The target is an HxlR-type helix-turn-helix domain protein from the Terrabacteria group of bacteria.

Target sequence: MVTVGGAQTVNLYQLADGPVRFNELLRRIEIAQGTLSKQLKYLEQEGIIRRNVQTEGALKVEYELTPIGKKFKKVLTAIEEWGEEYIAYLNGKKE

Its binding site was a broad, mostly helical surface. Hydrophobic residues such as L12, Y13, I29, L43, F72, L76 and W82 lay among charged ones, including R28, E46 and E80. The starting design was a 71-residue minibinder with two helices.

Starting binder sequence: SKLKKLAKALLLLMIAEMLKPVKKLVKKLQKVKEKGSISDDDKKEIKKMIKRIIKKHNKEKKKFKAALAKQ

This is the structural model for those sequences.
């Protein structure tokens, strides 16, 4: 799908589906471990991600979007598609 | 791939940044609904919240794209 009011950013969001490990997040983002932990805890508390812990063998902690978290990607898409038009409308209505 | 893993990380951080202002808007809309009417002040506040959300999202998108380009 090429475009639904700027759908190119939507394709990038689609690449972000699926579980990801905490250590992978930390390695990929230049962010303090404590800050990352706080953000993930916040998202977990809000039901946006789930934390999957696997203790068979080496400890693995992974995070993935819940169904409601996946729907929030649609909110981001809507902001991009509608928001550019709405800001232009507001600026044109301003004296 | 490395790009996919980076995109997942950046998306989660963007969602964390965007969830807070979106929740504030949802709470405001719920209060207006419970009130049963929407005042001119309510309309101005909601427009301002929406504008802030859109502006913040554009800022977060720029960070996302810059981080991906840096690899």
């Amino acid at each position: 799908m090429v475009t639904v009011g700027g759908a190119q950013t939507v394709n990038l969001y689609q690449l972000a589906d699926g579980p990801v490990r905490f250590n992978e997040l930390l390695r990929r983002i230049e962010i303090a471990q404590g800050t990352l932990s706080k953000q993930l805890k916040y998202l977990e508390q809000e039901g946006i991600i789930r934390r999957n812990v696997q203790t068979e063998g080496a400890l693995k902690v992974e995070y993935e979007l819940t169904p409601i978290g996946k729907k929030f990607k649609k909110v981001l898409t809507a902001i991009e598609e509608w928001g550019e038009e709405y800001i232009a409308y507001l600026n044109g209505k301003k004296e | 791939s490395k790009l996919k893993k980076l995109a997942k990380a950046l998306l989660l951080l963007m969602i964390a940044e965007m969830l807070k202002p979106v929740k504030k808007l949802v709470k405001k809309l719920q209060k207006v609904k419970e009130k049963g009417s929407i005042s001119d002040d309510d309309k101005k506040e909601i427009k301002k919240m929406i504008k802030r959300i859109i502006k913040k999202h554009n800022k977060e998108k720029k960070k996302f794209k810059a981080a991906l380009a840096k690899q």

Nothing here was made or tested, so all structures and binding outcomes are predictions. Each step edited the best design so far, called the reference, and was compared with it.

## Step 1: K5E

The K5E variant was predicted to bind more strongly than the starting design, and became the reference. In the binder's first helix, K5 had rested against target E24, whereas the glutamate only grazed target P19 and V20. These contacts do not explain the gain.

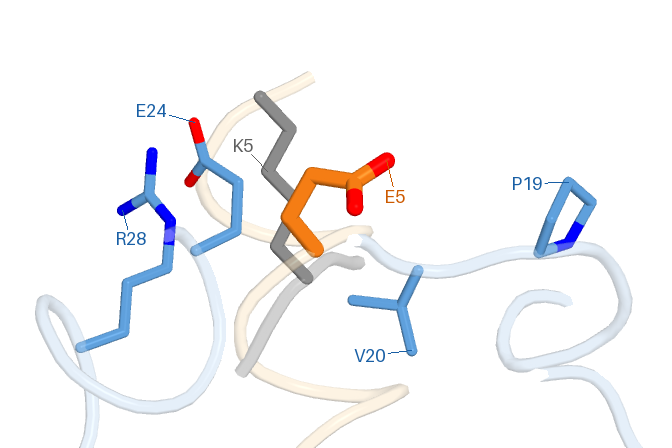
K5E near target P19, V20, E24 and R28, with the old side chain gray, the new one orange and target residues blue. The close-ups each come from a single predicted structure, whose polar contacts are dashed; the description keeps to bonds found in a majority of the models.

## Step 2: K2S

The binder with K2S was expected to bind about as tightly as the reference, which stayed in place. Lysine had packed against target R28, and serine hydrogen-bonded to it instead. This position at the start of the first helix seemed tolerant.

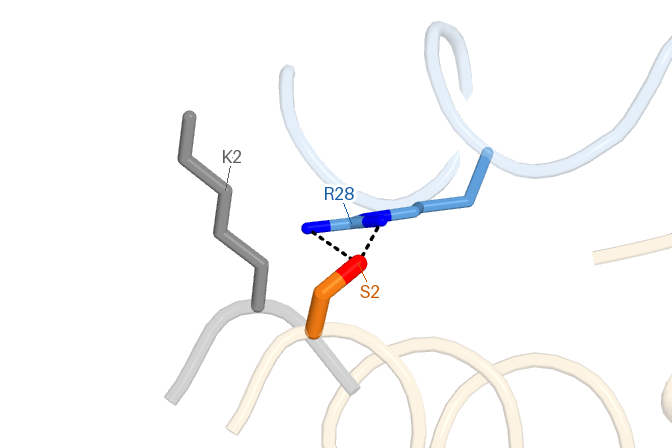
K2S beside target R28.

## Step 3: K8Q, L19F and K47Q

Together, K8Q, L19F and K47Q were predicted to make little difference, and were not kept. Binder Q8 lost the lysine's hydrogen bond to the backbone of target P19. Binder F19 retained the leucine's contacts with target Y42, E46, I48 and F72 and added L43, while Q47 on the second helix merely brushed the target. Small gains and losses may have cancelled.

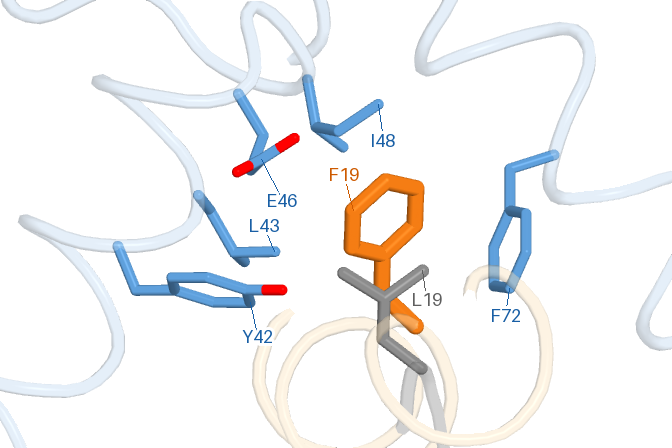
L19F among target Y42, L43, E46, I48 and F72.

## Step 4: F64A

Introducing F64A left predicted binding essentially unchanged, so the reference stood. The ring, late in the second helix, had packed against target L12, which alanine hardly reached. That hydrophobic contact was apparently dispensable.

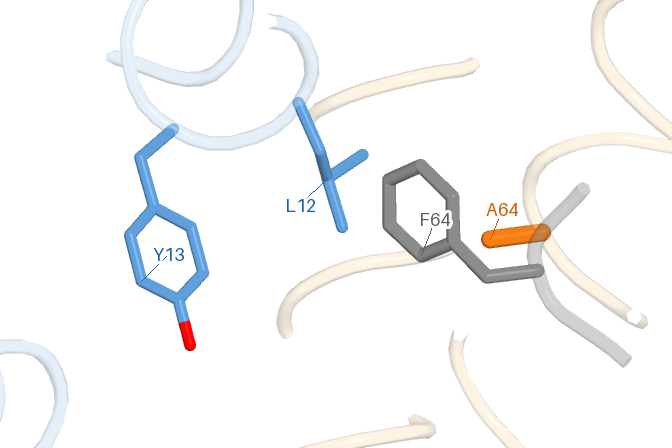
F64A near target L12 and Y13.

## Step 5: K47D and I50A

Predicted binding of the variant with K47D and I50A was on par with the reference, and the pair was set aside. Binder K47 had no steady contact, and aspartate only skimmed target Y86. Alanine gave up binder I50's contact with target W82, which suggests that this contact contributed little.

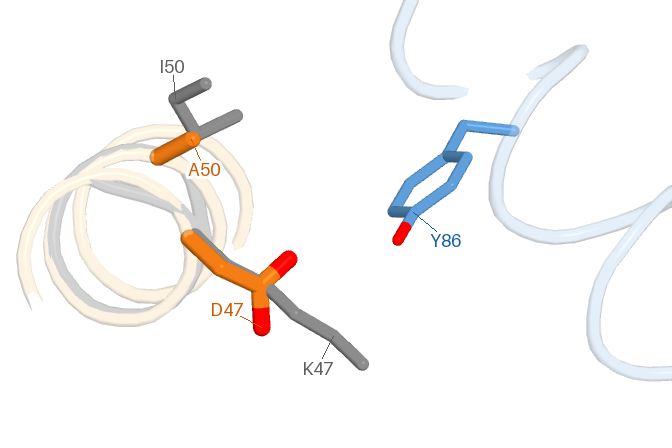
K47D and I50A near target Y86, with the old binder laid onto the new pose.

## Step 6: K8T and A67K

With K8T and A67K, the binder was expected to hold the target more tightly, and both edits were carried forward. Threonine stayed against target A16, left V20, and hydrogen-bonded to the backbone of D17 instead of P19. Binder position 67, previously without steady contact, reached the backbone of target E30. Binder E5 also gained a salt bridge with target R28. Either edit could have been responsible.

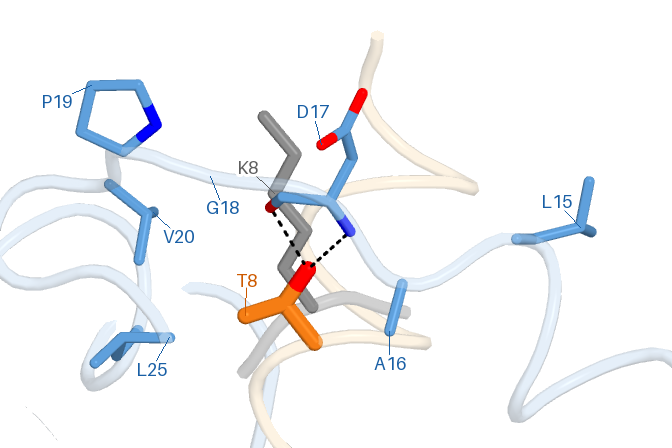
K8T beside the target stretch from L15 to V20, and L25.

## Step 7: A16R

A16R was predicted to be strongly detrimental and was discarded. Binder A16, midway along the first helix, had sat against target Q39 and L43. Arginine added target Y42, but binder L13 lost target I31 and binder L68 lost target L12. A long, charged side chain probably fitted this partly hydrophobic spot poorly and shifted the binder.

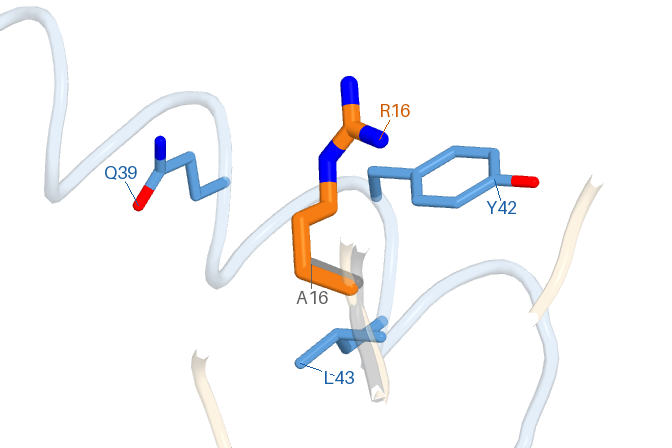
A16R against target Q39, Y42 and L43.

## Step 8: L13M and I15F

Adding L13M and I15F weakened predicted binding, and neither was retained. Binder M13 kept target I29 but exchanged I31 for L36 and Q39. Binder F15 kept target F72 but exchanged L43 and I48 for L65 and K73. The reshaped side chains may have displaced the helix, since binder A7 and T8 also lost contacts.

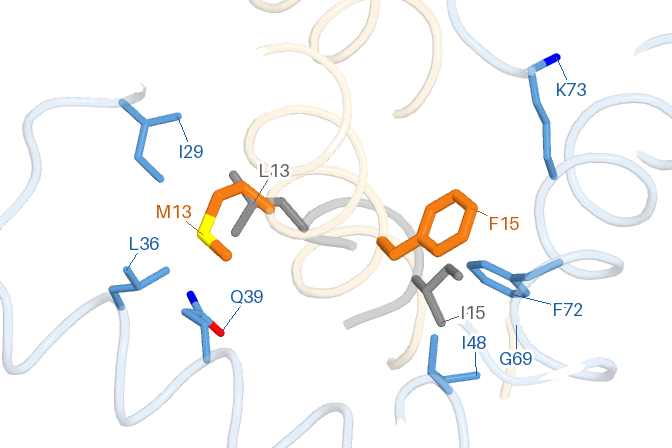
I15F and L13M among target I29, L36, Q39, I48, F72 and K73.

## Step 9: I15P and K61F

The variant with I15P and K61F had far weaker predicted binding and was dropped. It could not be placed reliably on the target, so its contacts are unknown. Binder I15 had packed against target L43, I48 and F72, and binder K61 had formed salt bridges with target E80 and E84. Proline tends to break helices and phenylalanine cannot pair with acids, so either could have done harm.

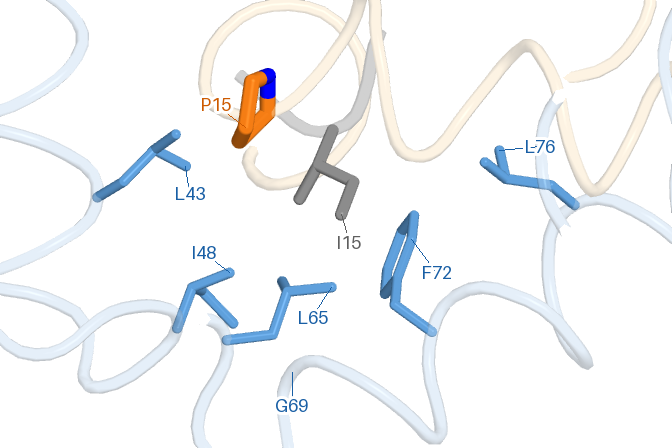
I15P near target L43, I48 and F72, with the variant laid onto the earlier design's pose.

## Step 10: M14Y

The M14Y binder was expected to bind much less tightly, leaving the reference unchanged. Methionine had touched both target Y13 and L76, but tyrosine kept only L76, and contacts at binder A7 and T8 were lost too. A flexible chain probably suited this space better than a rigid ring.

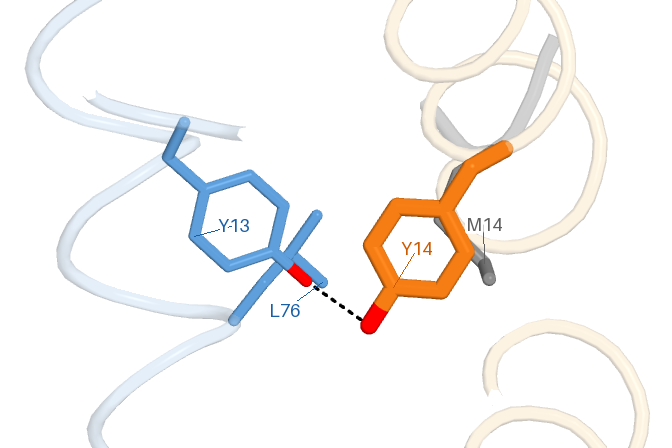
M14Y beside target Y13 and L76.

## Step 11: A7D

The prediction for A7D was a large loss, and the edit was rejected. Alanine had nestled against target L12, L15 and A16, while aspartate retained only L15. Neighboring binder T8 lost its hydrogen bond to the backbone of target D17. Placing a carboxylate against nonpolar residues was probably costly, because it must shed water without finding a partner.

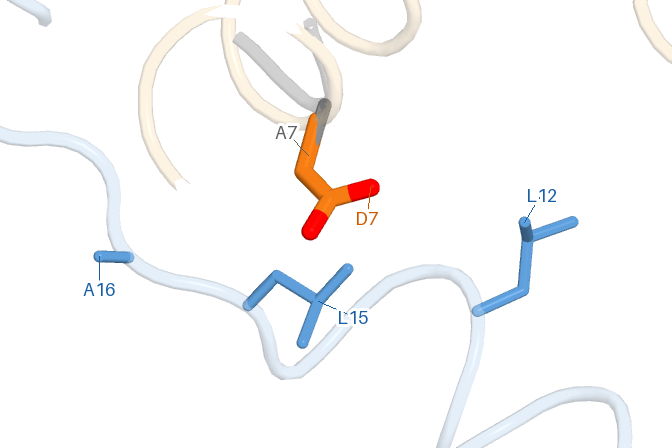
A7D against target L12, L15 and A16.

## Step 12: L12I

When L12I was introduced, predicted binding improved, giving a new reference. The binder's leucine had packed against target L43 and L65, whereas isoleucine touched F22, I49 and L65. The two are equal in size and similarly hydrophobic, so the earlier branch in isoleucine may simply have matched the pocket better.

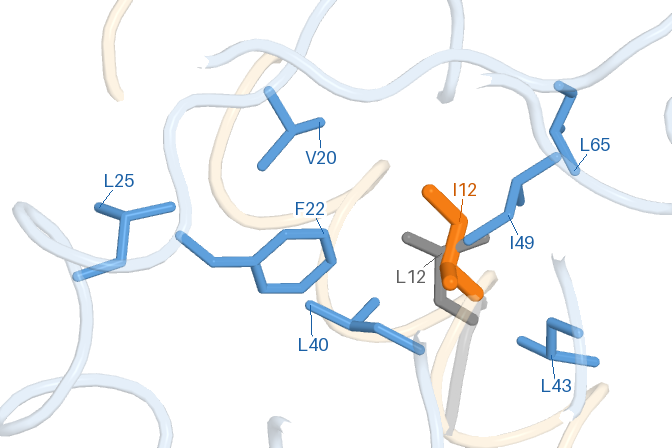
L12I among target F22, L43, I49 and L65.

## Step 13: L6E and K23H

Binding of the variant with L6E and K23H was predicted to fall far below the reference, and both edits were abandoned. Binder L6 had packed against target R28, and glutamate added a salt bridge there. Histidine, however, lost binder K23's salt bridge with target E46. The loss could reflect that broken pair, a preference for a nonpolar residue at binder position 6, or both.

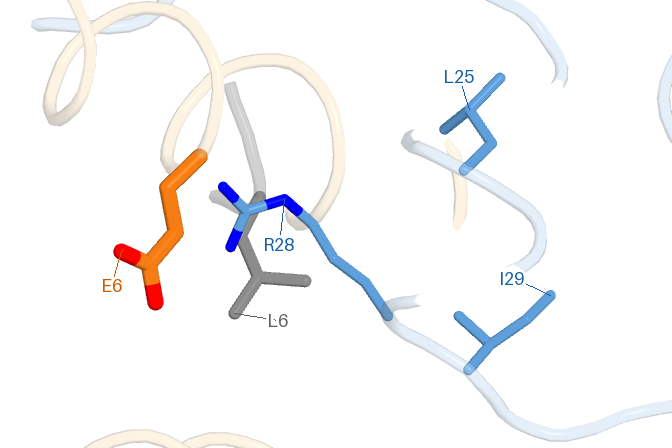
L6E near target L25, R28 and I29.

## Step 14: L6Q and I54A

A binder carrying L6Q and I54A was expected to bind far more weakly, so the reference remained. Glutamine still lay against target R28, but alanine lost binder I54's contacts with target G83 and I87. That missing support for the second helix is a plausible cause, though binder position 6 had again become polar.

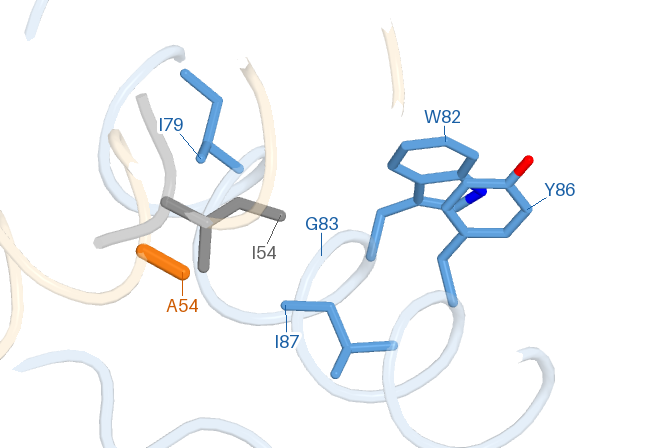
I54A facing target I79, W82, G83, Y86 and I87.

## Step 15: I15V

I15V was predicted to be detrimental and was not adopted. Valine still touched target F72, but nearby binder M18 lost target L76. Being one carbon shorter, valine may have underfilled the space. Phenylalanine and proline at this position had also lost, although each came with another edit.

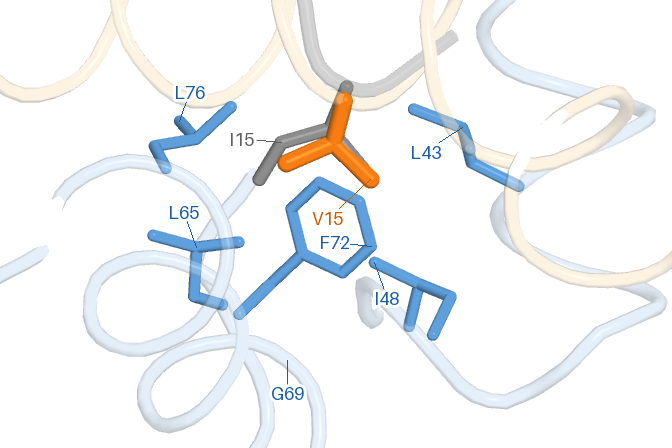
I15V among target L43, I48, L65, F72 and L76.

## Step 16: L6M, T8F and N58R

Introducing L6M, T8F and N58R improved predicted binding, and all three entered the reference. Binder M6 preserved the packing against target R28. Binder F8 gave up threonine's backbone hydrogen bond but kept target A16, D17 and V20 and spread onto G18, L25, Y63 and E64. Binder position 58, previously without steady contact, formed salt bridges with target E80 and E84. Broader packing and complementary charge may both have helped, but no edit was isolated.

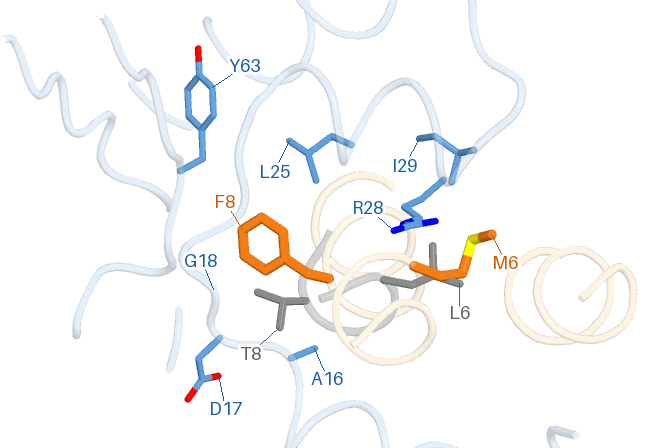
T8F and L6M among target A16, D17, G18, L25, R28 and Y63.

## Step 17: L25E

The L25E variant's predicted binding was much weaker than that of the reference, which was retained. Binder L25, far along the first helix, had packed against target W82, and glutamate made no steady contact. Binder I12, L13 and A16 each lost a contact too, so the leucine may have helped seat the whole helix.

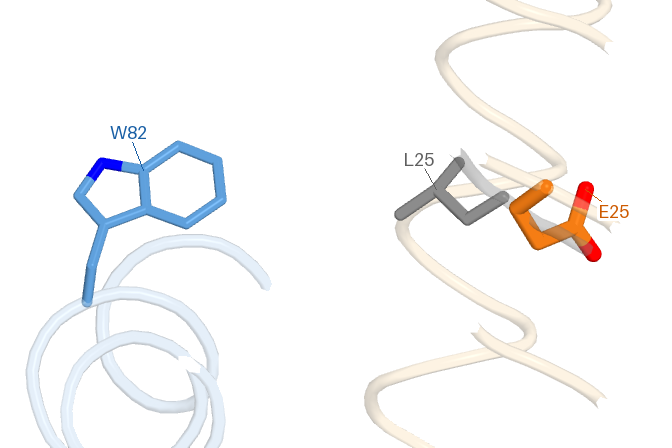
Binder L25E near target W82.

## Step 18: A9V

The A9V binder was expected to bind about as well as the reference and did not replace it. Valine kept alanine's contact with target I29 and added target L25, while binder L13 lost target I31. There seemed to be room for a slightly larger side chain, but no net reward.

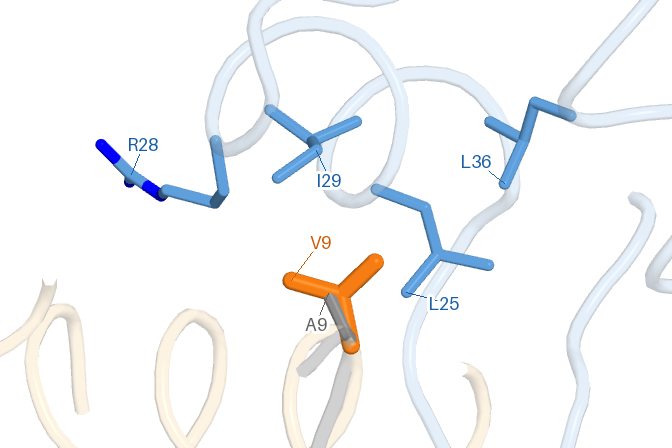
A9V near target L25, R28, I29 and L36.

## Step 19: F8T and H57V

F8T with H57V was predicted to be highly detrimental, and the reference was kept. Threonine regained the hydrogen bond to the backbone of target D17 but surrendered most of the ring's packing. Valine still touched target E80, but lost binder H57's hydrogen bond to it and its contacts with target L76 and I79. Earlier references had carried T8, which casts suspicion on H57V, though the two effects were not separated.

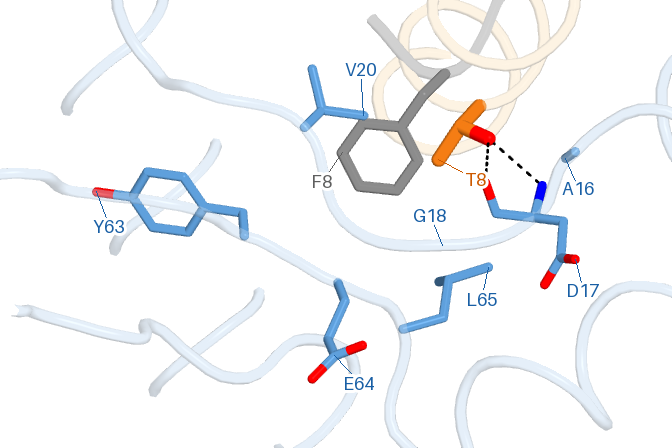
F8T among target A16, D17, G18, V20, Y63 and E64.

## The resulting design

The best design came from step 16 and differed from the start by K5E, L6M, K8F, L12I, N58R and A67K. Its modelled interface was confident, and its predicted binding was far stronger than that of the starting design.

Final binder sequence: SKLKEMAFALLILMIAEMLKPVKKLVKKLQKVKEKGSISDDDKKEIKKMIKRIIKKHRKEKKKFKAKLAKQ

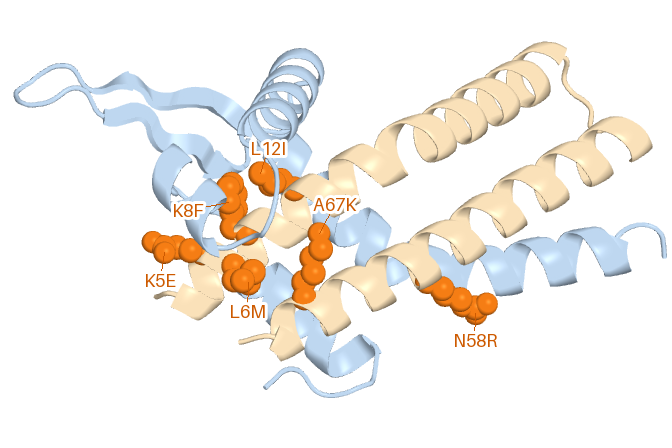
The whole final complex, with the target pale blue, the binder pale orange and side chains that differ from the start as orange spheres.

## What this target wants from a binder

The predictions favored a closely fitted hydrophobic face on the binder's first helix. Single edits supported isoleucine at binder position 12 near target L43 and L65, methionine at 14 against target Y13 and L76, isoleucine at 15 against target F72, and leucine at 25 against target W82. Binder positions 7 and 16 favored alanine over the larger, charged residues tried. Glutamate was preferred to lysine at position 5 and ended up paired with target R28.

Combined edits gave less certain support for a nonpolar chain at binder position 6, an aromatic ring at 8, and I54 and H57 along the second helix. They also pointed to positive charges at binder position 23, facing target E46, and at 58 and 61, facing target E80 and E84. Binder positions 2, 9, 19, 47, 50 and 64 tolerated the changes tried.

The predictions argued against charges at nonpolar contacts, a rigid ring at binder position 14, shortening the side chain at 15, and probably proline within the first helix. Extra contacts alone did not ensure better predicted binding, and shape and chemistry appeared to matter more.